# Design review: a 75-residue minibinder against a DUF1549 domain-containing protein

The target is a DUF1549 domain-containing protein from Planctomycetota; the sequence used may be one domain of it.

Target sequence: MVTRSHTLGKILALVFAWLTGIHLENPSIGVAAEHPGFSTTTTLEDRLSKGLRARLPSEFEFIKKVVVLVNQGVLPEKMVDKTFFWARRRQQIYPFPYFRTALLLQAQRIGLEL

Starting binder sequence: MTLTDEELEELEKLFFETLDALADAMDALGLTSGDDDDDDDDDDGAAADAALDALLSAAMRRLSEIFRRFRARRR

The predicted pose of the binder on its target:
């Protein structure tokens, strides 16, 4: 009977790999591949903090953790970006809970602890 | 198992529809109040954690069903 779960898990992993920008096709790490936008006006951390309307210390800590994981290549930037825009469309006044819950769901599926 | 670009886009759409259902459930359970809960001082955070865990489990089940239907359609 165990084969049924096995097959389903493989299919779900494929979907997440695509959604997450394909596991870690991680470039050679030693190269300063590209810096997160040093430029415009904000870091990724600042964009998430302001865009999600984070207020509590625990919320800022969650965002810092996400940013670290993105910089390490563990969380795909595309996944975080899509989740960010989704959360803001759901609730513009206080999107943070939607972002956290959705990202926790995605992390659970790939075995990542947040 | 190889997916076309169109299939991947459809799966992404279905995934975010699942997230929409998750968000609706969070709203119904009050897990998204914006008034800055003062519950972080309370030992009763377990109830909120349990509700979140239940929502995550339900979302996982819905995603599994979506993927199962998608697989069936590929025939």
């Amino acid at each position: 009977m165990v084969t049924r779960s096995h097959t389903l898990g493989k299919i779900l992993a494929l979907v997440f790999a695509w959604l997450t920008g394909i596991h870690l096709e991680n470039p050679s790490i030693g190269v300063a591949a590209e810096h997160p936008g040093f430029s415009t006006t904000t870091t990724l951390e600042d964009r998430l903090s302001k865009g999600l309307r984070a207020r509590l210390p625990s919320e800022f800590e969650f965002i810092k953790k996400v940013v670290v994981l993105v910089n390490q290549g563990v969380l795909p930037e595309k996944m975080v970006d899509k989740t960010f825009f989704w959360a803001r469309r759901r609730q513009q006044i206080y999107p943070f809970p939607y972002f956290r819950t959705a990202l926790l769901l995605q992390a659970q599926r790939i075995g990542l602890e947040l | 198992m190889t997916l076309t670009d169109e299939e991947l886009e459809e799966l992404e759409k279905l995934f975010f529809e699942t997230l929409d259902a998750l968000a609706d459930a969070m709203d119904a359970l009050g897990l998204t109040s914006g008034d800055d809960d003062d519950d972080d001082d309370d030992d009763d955070g377990a109830a909120a954690d349990a509700a979140l865990d239940a929502l995550l489990s339900a979302a996982m089940r819905r995603l599994s069903e979506i993927f199962r239907r998608f697989r069936a359609r590929r025939r």

The structures and binding outcomes described here all came from a structure prediction model; none was measured in a laboratory.

## 1. Positions 1, 8 and 22

The starting design served as the first reference. The mutations were M to S at position 1, L to Y at position 8 and L to M at position 22. Of the old residues, only L22, on the first helix, had a steady contact, against target T101.

Predicted affinity was higher, and the mutant became the reference. The pose shifted. M22 reached both T101 and A102 of the target, Y8 came close to W18, and S1 touched nothing; binder T32 lost its contact with target P97. Methionine's longer, flexible side chain may explain the wider reach at position 22, though the three mutations were not separated.

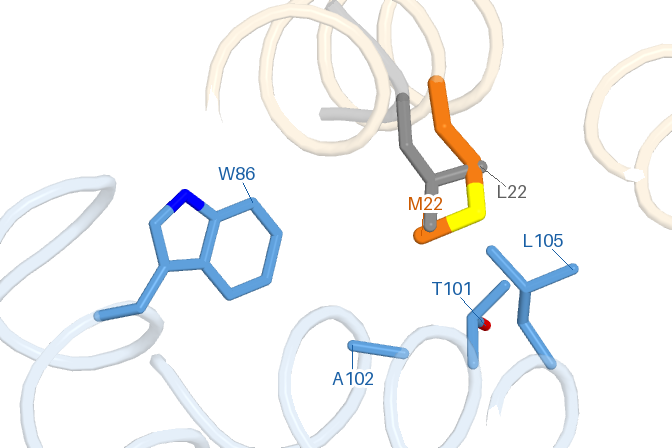
Close-up of L to M at position 22 (old side chain gray, new one orange), with target residues W86, T101, A102 and L105 in blue. Each close-up shows one of several predicted models, with close polar atoms joined by dashes; the description keeps to bonds found in a majority of the models.

## 2. Positions 15, 23 and 67

This mutant carried F to Y at position 15, A to L at position 23 and F to I at position 67. In the reference, F15 lay against target Q106, and A23 fitted among W86, R90 and Y98. F67, on the second helix, rested on R109.

The mutant was far inferior by the score, and the reference stayed. The model gave no trustworthy placement for the new side chains, so their contacts cannot be read. One plausible cause is size: leucine is much bulkier than the alanine that sat among three large target residues.

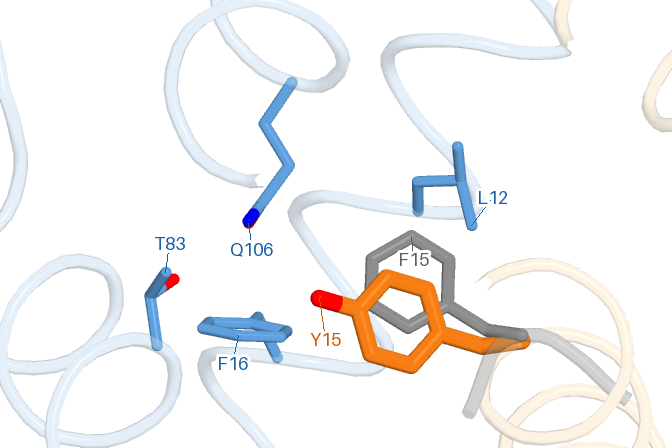
Close-up of F to Y at position 15, with the mutant laid onto the earlier design's pose, near target residues L12, F16, T83 and Q106.

## 3. Positions 36 and 56

Here D became P at position 36, in the loop between the helices, and L became R at position 56, on the second helix. D36 had no steady contact; L56 lay against L104 and L105 of the target.

The model rated this mutant more likely to bind, and both mutations were carried forward. R56 kept both leucine contacts, probably through the hydrocarbon part of its long side chain. In the shifted pose, binder D20 gained a salt bridge with target R90, T32 met P97 again, and F67 reached V15. P36 still touched nothing.

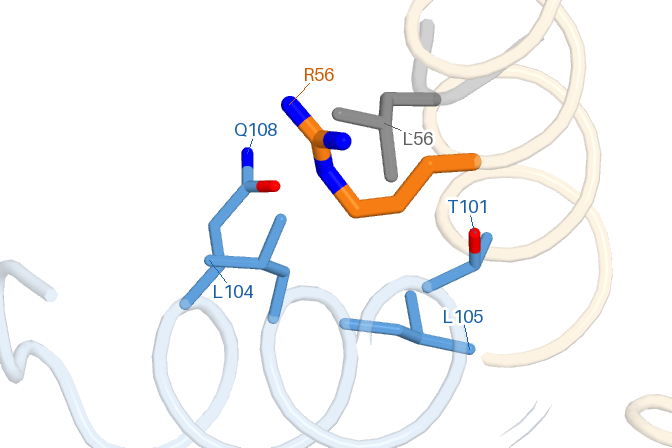
Close-up of L to R at position 56, near target residues T101, L104, L105 and Q108.

## 4. Positions 32, 34 and 49

The mutations were T to G at position 32, G to A at position 34 and D to Q at position 49. T32 had been in contact with P97 and Y98 of the target and hydrogen-bonded to Y98. G34 was merely close to Q91, I93 and Y94, and D49 was free of the target.

The result was a predicted loss, so the reference was unchanged. G32 kept only marginal contacts with Q91, Y94, P97 and Y98; A34 came near Y94, and Q49 near R100. Glycine has no side chain with which to replace threonine's contacts, which likely contributed.

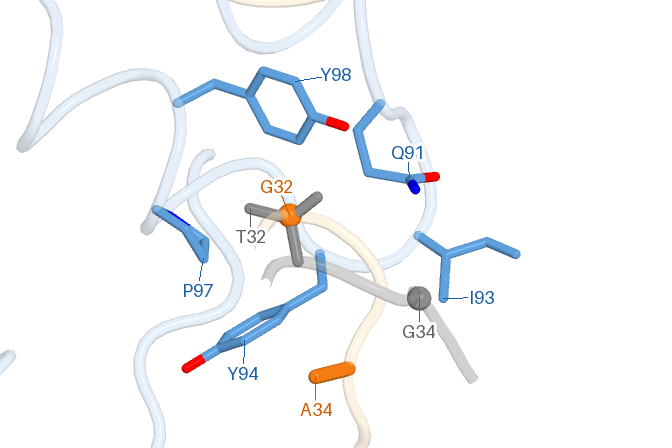
Close-up of T to G at position 32 and G to A at position 34, near target residues Q91, I93, Y94, P97 and Y98.

## 5. Positions 39, 64 and 71

This mutant combined D to R at position 39, S to D at position 64 and R to Y at position 71. Loop residue D39 made no steady contact. On the second helix, S64 sat at the margin of target R109, and R71 lay against I11.

By the model, the mutant was more likely to bind than the reference, and it took over that role. The contacts do not explain why: none of the three new residues held the target steadily, and F67 lost V15 as the pose shifted. An acidic residue at position 64 might be favored by the nearby positive charge of R109, but that is only a possibility.

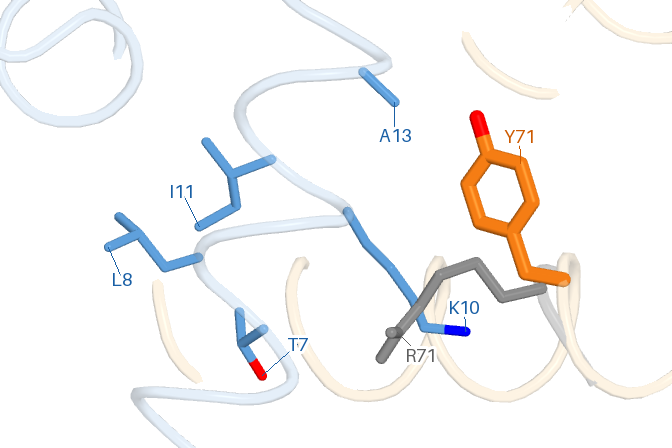
Close-up of R to Y at position 71, near target residues T7, L8, K10, I11 and A13.

## 6. Positions 16 and 31

F became S at position 16, on the first helix, and L became F at position 31, in the loop. F16 had covered target W86, while L31 had no steady contact.

Predicted affinity was lower, and neither mutation was kept. F31 did engage the target, touching P97 and Y98 and forming a hydrogen bond to Q91 through its backbone; the backbone of T32 also bonded to Q91. But S16 touched nothing, and D27 no longer lay against Y98. Small, polar serine is a poor substitute for an aromatic ring beside tryptophan, which may have outweighed the loop's gains.

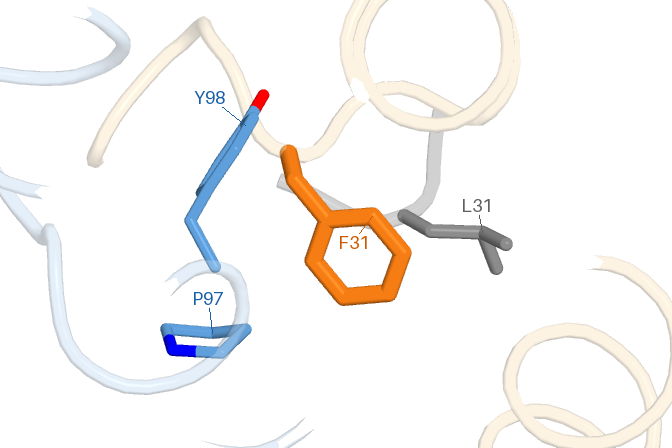
Close-up of L to F at position 31, with the old binder laid onto the new pose, near target residues P97 and Y98.

## 7. Positions 3, 22 and 35

The mutations were L to I at position 3, M to I at position 22 and D to E at position 35. M22 was the only one of the old residues with firm contacts, to target T101 and A102; D35 came near R55, and L3 touched nothing steadily.

This was a large predicted loss, and the reference stood. I3 now met A17, and Y8 hydrogen-bonded to W18, but I22 only skimmed T101 and L105, and E35 had no contact. Isoleucine is shorter and branched close to the backbone, so it probably could not reach as methionine had.

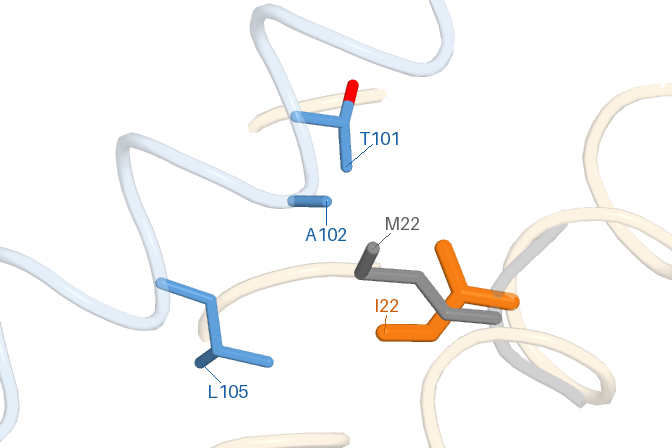
Close-up of M to I at position 22, near target residues T101, A102 and L105.

## 8. Positions 12 and 59

This mutant had E to S at position 12 and A to L at position 59. E12 had formed a salt bridge with target K82 from the first helix; A59, on the second, was at the edge of contact with L105.

It proved far less likely to bind, by the model, and the reference was retained. No reliable pose came back, so the new contacts are unknown. Serine carries no charge to pair with K82, a likely part of the loss, although the bulkier residue at position 59 cannot be excluded.

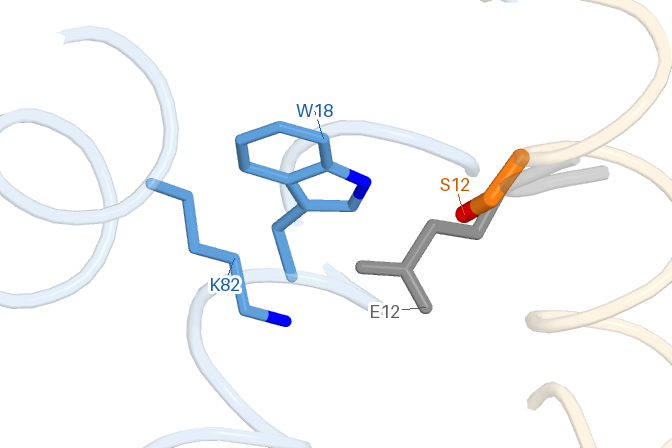
Close-up of E to S at position 12, with the mutant laid onto the earlier design's pose, near target residues W18 and K82.

## 9. Positions 16, 23 and 63

The mutations were F to L at position 16, A to V at position 23 and L to W at position 63. F16 lay on target W86, A23 sat among W86, R90 and Y98, and L63 touched L105 and R109.

Predicted affinity was much lower, and the reference did not change. The model could not place the mutant with confidence. All three mutations altered side-chain size at contacting positions, so a poorer fit is a reasonable inference, but the result does not say which mattered most.

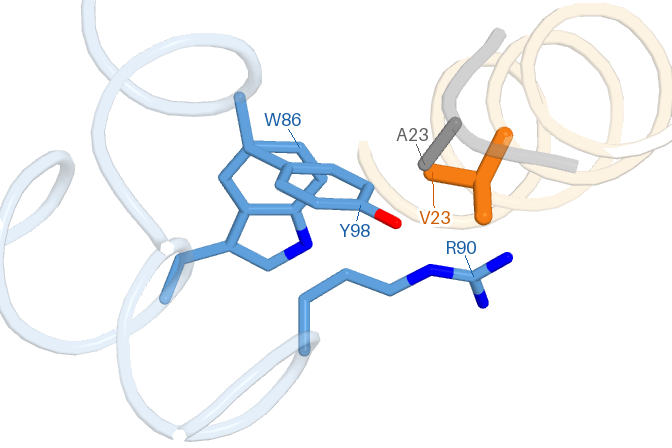
Close-up of A to V at position 23, with the mutant laid onto the earlier design's pose, near target residues W86, R90 and Y98.

## 10. Positions 11 and 15

Two first-helix residues changed: L to F at position 11 and F to L at position 15. L11 had no steady contact; F15 rested on target Q106.

The mutant was inferior by the score, and the reference was kept. Yet its contacts had grown: F11 met target L14 and W18, and L15 touched W18 as well as Q106. The contacts therefore do not account for the loss, which came with a shifted pose.

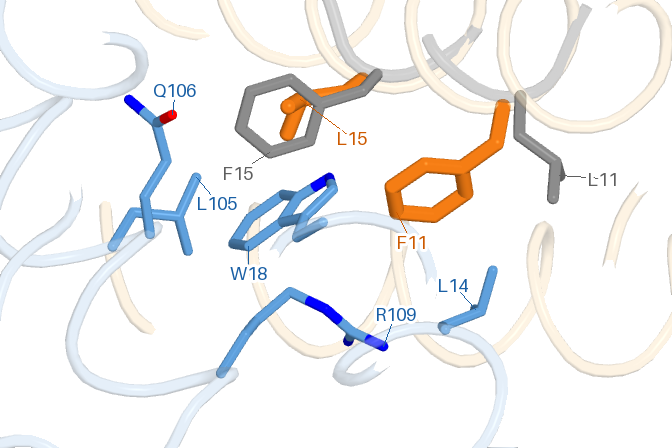
Close-up of L to F at position 11 and F to L at position 15, near target residues L14, W18, L105, Q106 and R109.

## 11. Positions 8 and 60

Y became F at position 8, and M became A at position 60. Y8 had no steady contact in this reference, whereas M60 covered L105, Q108 and R109 of the target.

Predicted affinity was essentially unchanged, so the reference remained in place. F8 now lay against A17, while A60 kept only a backbone hydrogen bond to R109. A gain at one end may have offset the loss of methionine's bulk at the other, but the pair cannot show this.

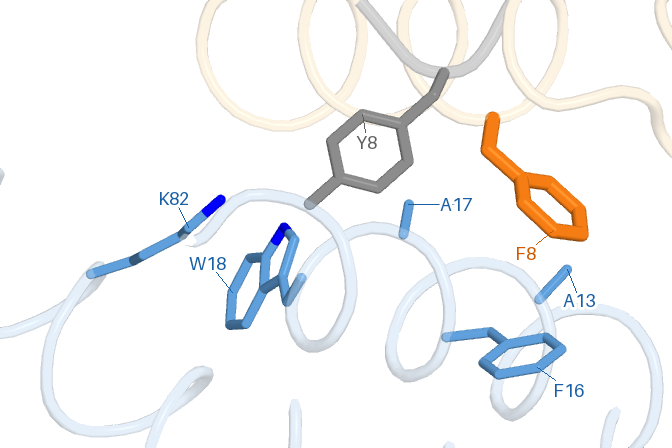
Close-up of Y to F at position 8, near target residues A13, F16, A17, W18 and K82.

## 12. Positions 15, 20 and 37

The mutations were F to L at position 15, D to W at position 20 and D to E at position 37. F15 touched target Q106, D20 hydrogen-bonded to W86, and loop residue D37 touched nothing.

The outcome was a predicted gain, and all three mutations entered the reference. L15 kept Q106, W20 lay against both W86 and R90, and binder L19 added L105 in the shifted pose. E37 stayed free. Tryptophan offers a broad aromatic surface to W86 and R90, a likely advantage, though its share of the gain was not isolated.

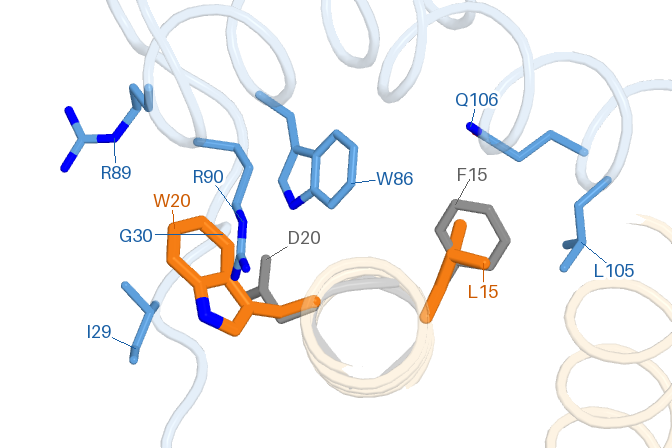
Close-up of D to W at position 20 and F to L at position 15, with the old binder laid onto the new pose, near target residues I29, G30, W86, R89, R90, L105 and Q106.

## 13. Positions 14 and 27

Here L became V at position 14 and D became P at position 27, both on the first helix. L14 had no steady target contact. D27 had a salt bridge with target R90, plus a hydrogen bond and side-chain contact with Y98.

The mutant was far inferior by the score and was set aside. No dependable pose was available. Proline has no charge to offer R90 and tends to break helices, so the change at position 27 is a strong suspect, with position 14 untested alone.

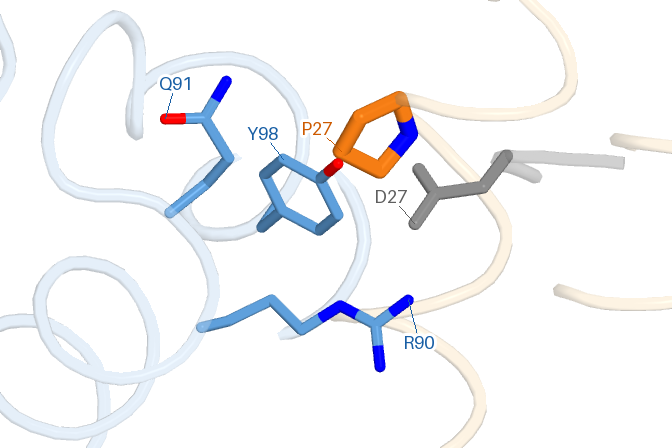
Close-up of D to P at position 27, with the mutant laid onto the earlier design's pose, near target residues R90, Q91 and Y98.

## 14. Positions 28, 62 and 67

This mutant held A to L at position 28, R to Q at position 62 and F to S at position 67. A28 and R62 had no steady contact, and F67 was only marginally in touch with target R109.

A large predicted loss followed, and the reference was unchanged. The new side chains had no reliable placement. Such slight old contacts do not explain so large a drop; exchanging a large, greasy phenylalanine for small, polar serine may have played a part.

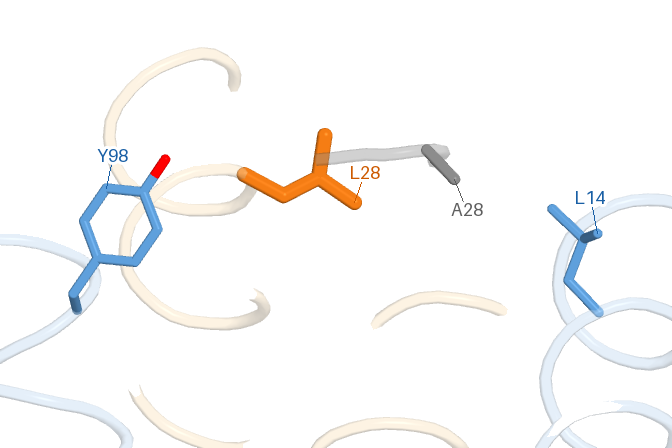
Close-up of A to L at position 28, with the mutant laid onto the earlier design's pose, near target residues L14 and Y98.

## 15. Positions 25 and 49

The mutations were A to E at position 25, on the first helix, and D to Q at position 49, on the second. Neither old residue had a steady target contact.

The mutant was superior by the score and became the reference. E25 remained free of the target, and Q49 came only close to R100, so the contacts explain little. Removing a negative charge at position 49 did not prevent a gain here, although the same mutation had been part of the losing trio with T32G and G34A.

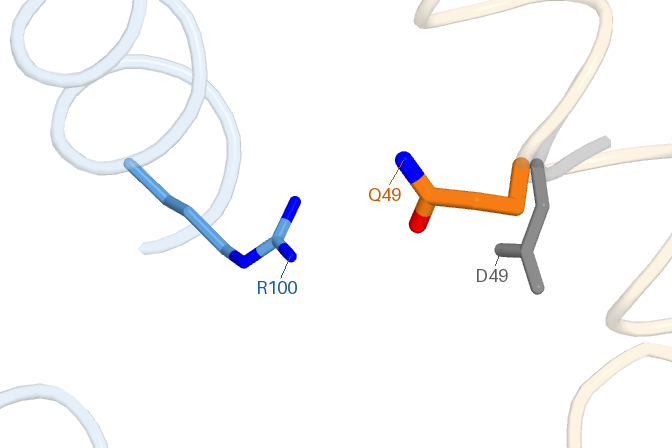
Close-up of D to Q at position 49, with the old binder laid onto the new pose, near target residue R100.

## 16. Positions 31 and 34

Two loop residues changed: L to I at position 31 and G to A at position 34. L31 was just within reach of target P97, and the backbone of G34 hydrogen-bonded to R55.

By the model, this mutant was far less likely to bind, and the reference held. A34 lost the R55 bond and came near R100 and T101; I31 touched nothing. New contacts appeared from L19 to Q106, M22 to L105 and the A23 backbone to R90, but T32 lost P97 and R56 lost L104. Alanine's extra bulk may not suit the place glycine occupied.

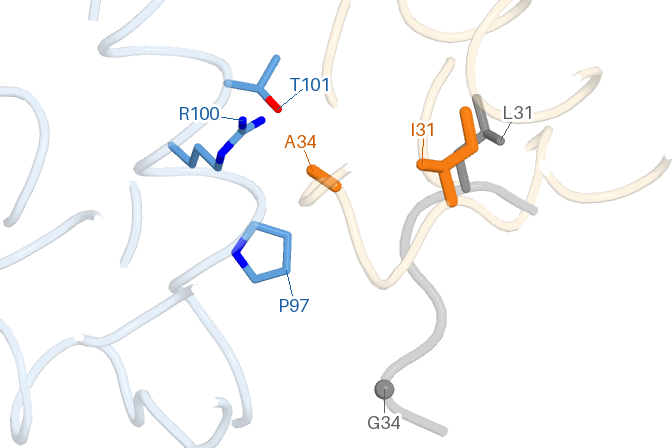
Close-up of G to A at position 34 and L to I at position 31, with the old binder laid onto the new pose, near target residues P97, R100 and T101.

## 17. Positions 26, 64 and 67

M became R at position 26, D became N at position 64 and F became Y at position 67. M26 touched P97 and T101 of the target, D64 had a salt bridge with R109, and F67 lay against target L19.

Predicted affinity fell sharply, and the reference stayed. Without a trustworthy pose, the new contacts are unknown. Asparagine is neutral and cannot keep the salt bridge with R109, one likely cost among three simultaneous changes.

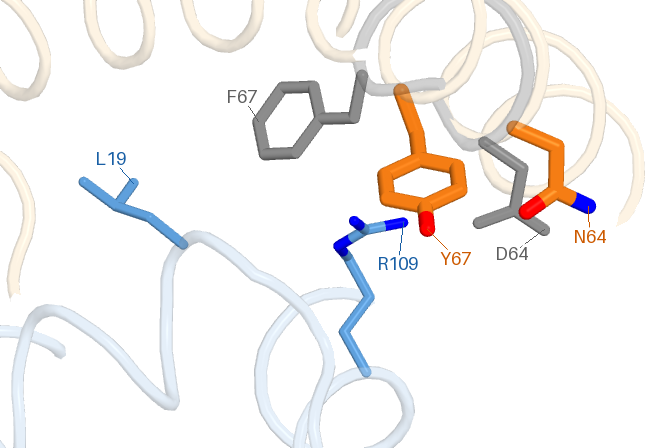
Close-up of F to Y at position 67 and D to N at position 64, with the mutant laid onto the earlier design's pose, near target residues L19 and R109.

## 18. Positions 16, 63 and 71

The mutations were F to I at position 16, L to V at position 63 and Y to F at position 71. F16 had covered K82 and W86 of the target, L63 had touched L105 and R109, and Y71 had been free.

The model predicted a large loss, and the reference was not replaced. The binder adopted a different pose: I16 touched nothing, V63 only approached R100 and T101, and F71 met Q108. Isoleucine lacks the aromatic ring that F16 set against W86, a probable contributor.

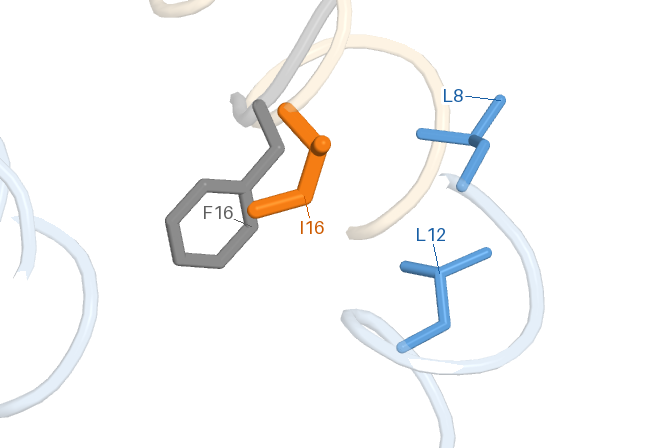
Close-up of F to I at position 16, with the old binder laid onto the new pose, near target residues L8 and L12.

## The best design and what this target wants

The best design overall was the mutant with E25 and Q49, which also carried every earlier accepted mutation. Its predicted affinity was far higher than that of the starting design.

Final binder sequence: STLTDEEYEELEKLLFETLWAMADEMDALGLTSGDPEDRDDDDDGAAAQAALDALRSAAMRRLDEIFRRFYARRR

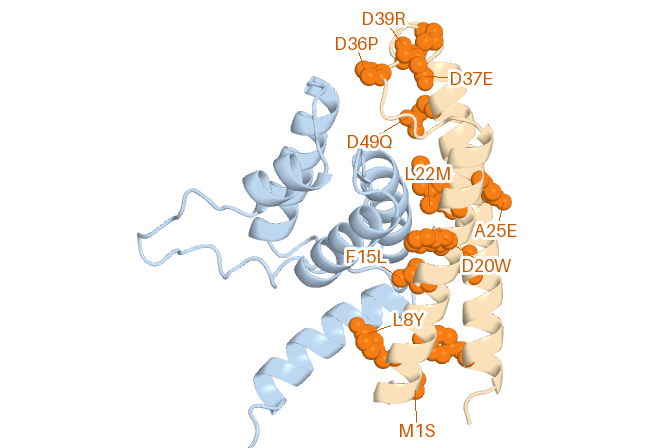
The whole final complex, with the target in pale blue, the binder in pale orange and the side chains that differ from the start as orange spheres.

The predictions favor a first helix that sets aromatic and flexible greasy side chains against the target's W86, P97, T101 and A102. Position 16 is best left as phenylalanine: serine, leucine and isoleucine all appeared in losing mutants. Tryptophan at position 20 suits W86 and R90, and methionine suits positions 22 and 26. Position 23 seems to need a small residue, since leucine and valine both came with large losses. Acids belong at position 12, facing K82, and at position 27, facing R90 and Y98.

On the second helix, R56, M60 and L63 cover the surface around L105, while D64 pairs with R109. M60 may be less critical, as a mutant with alanine there scored about the same. F67 is worth keeping: isoleucine, serine and tyrosine each came with a large loss. In the loop, threonine at position 32 and glycine at position 34 look preferable; both mutants with A34 lost.

The things to avoid are extra bulk at position 23, branched side chains at position 22, proline at position 27, and loss of the acids facing K82, R90 and R109. Most of these lessons come from mutations made together, so they are leads to test singly. The gains at positions 25, 39, 49 and 71 have no clear explanation in the contacts.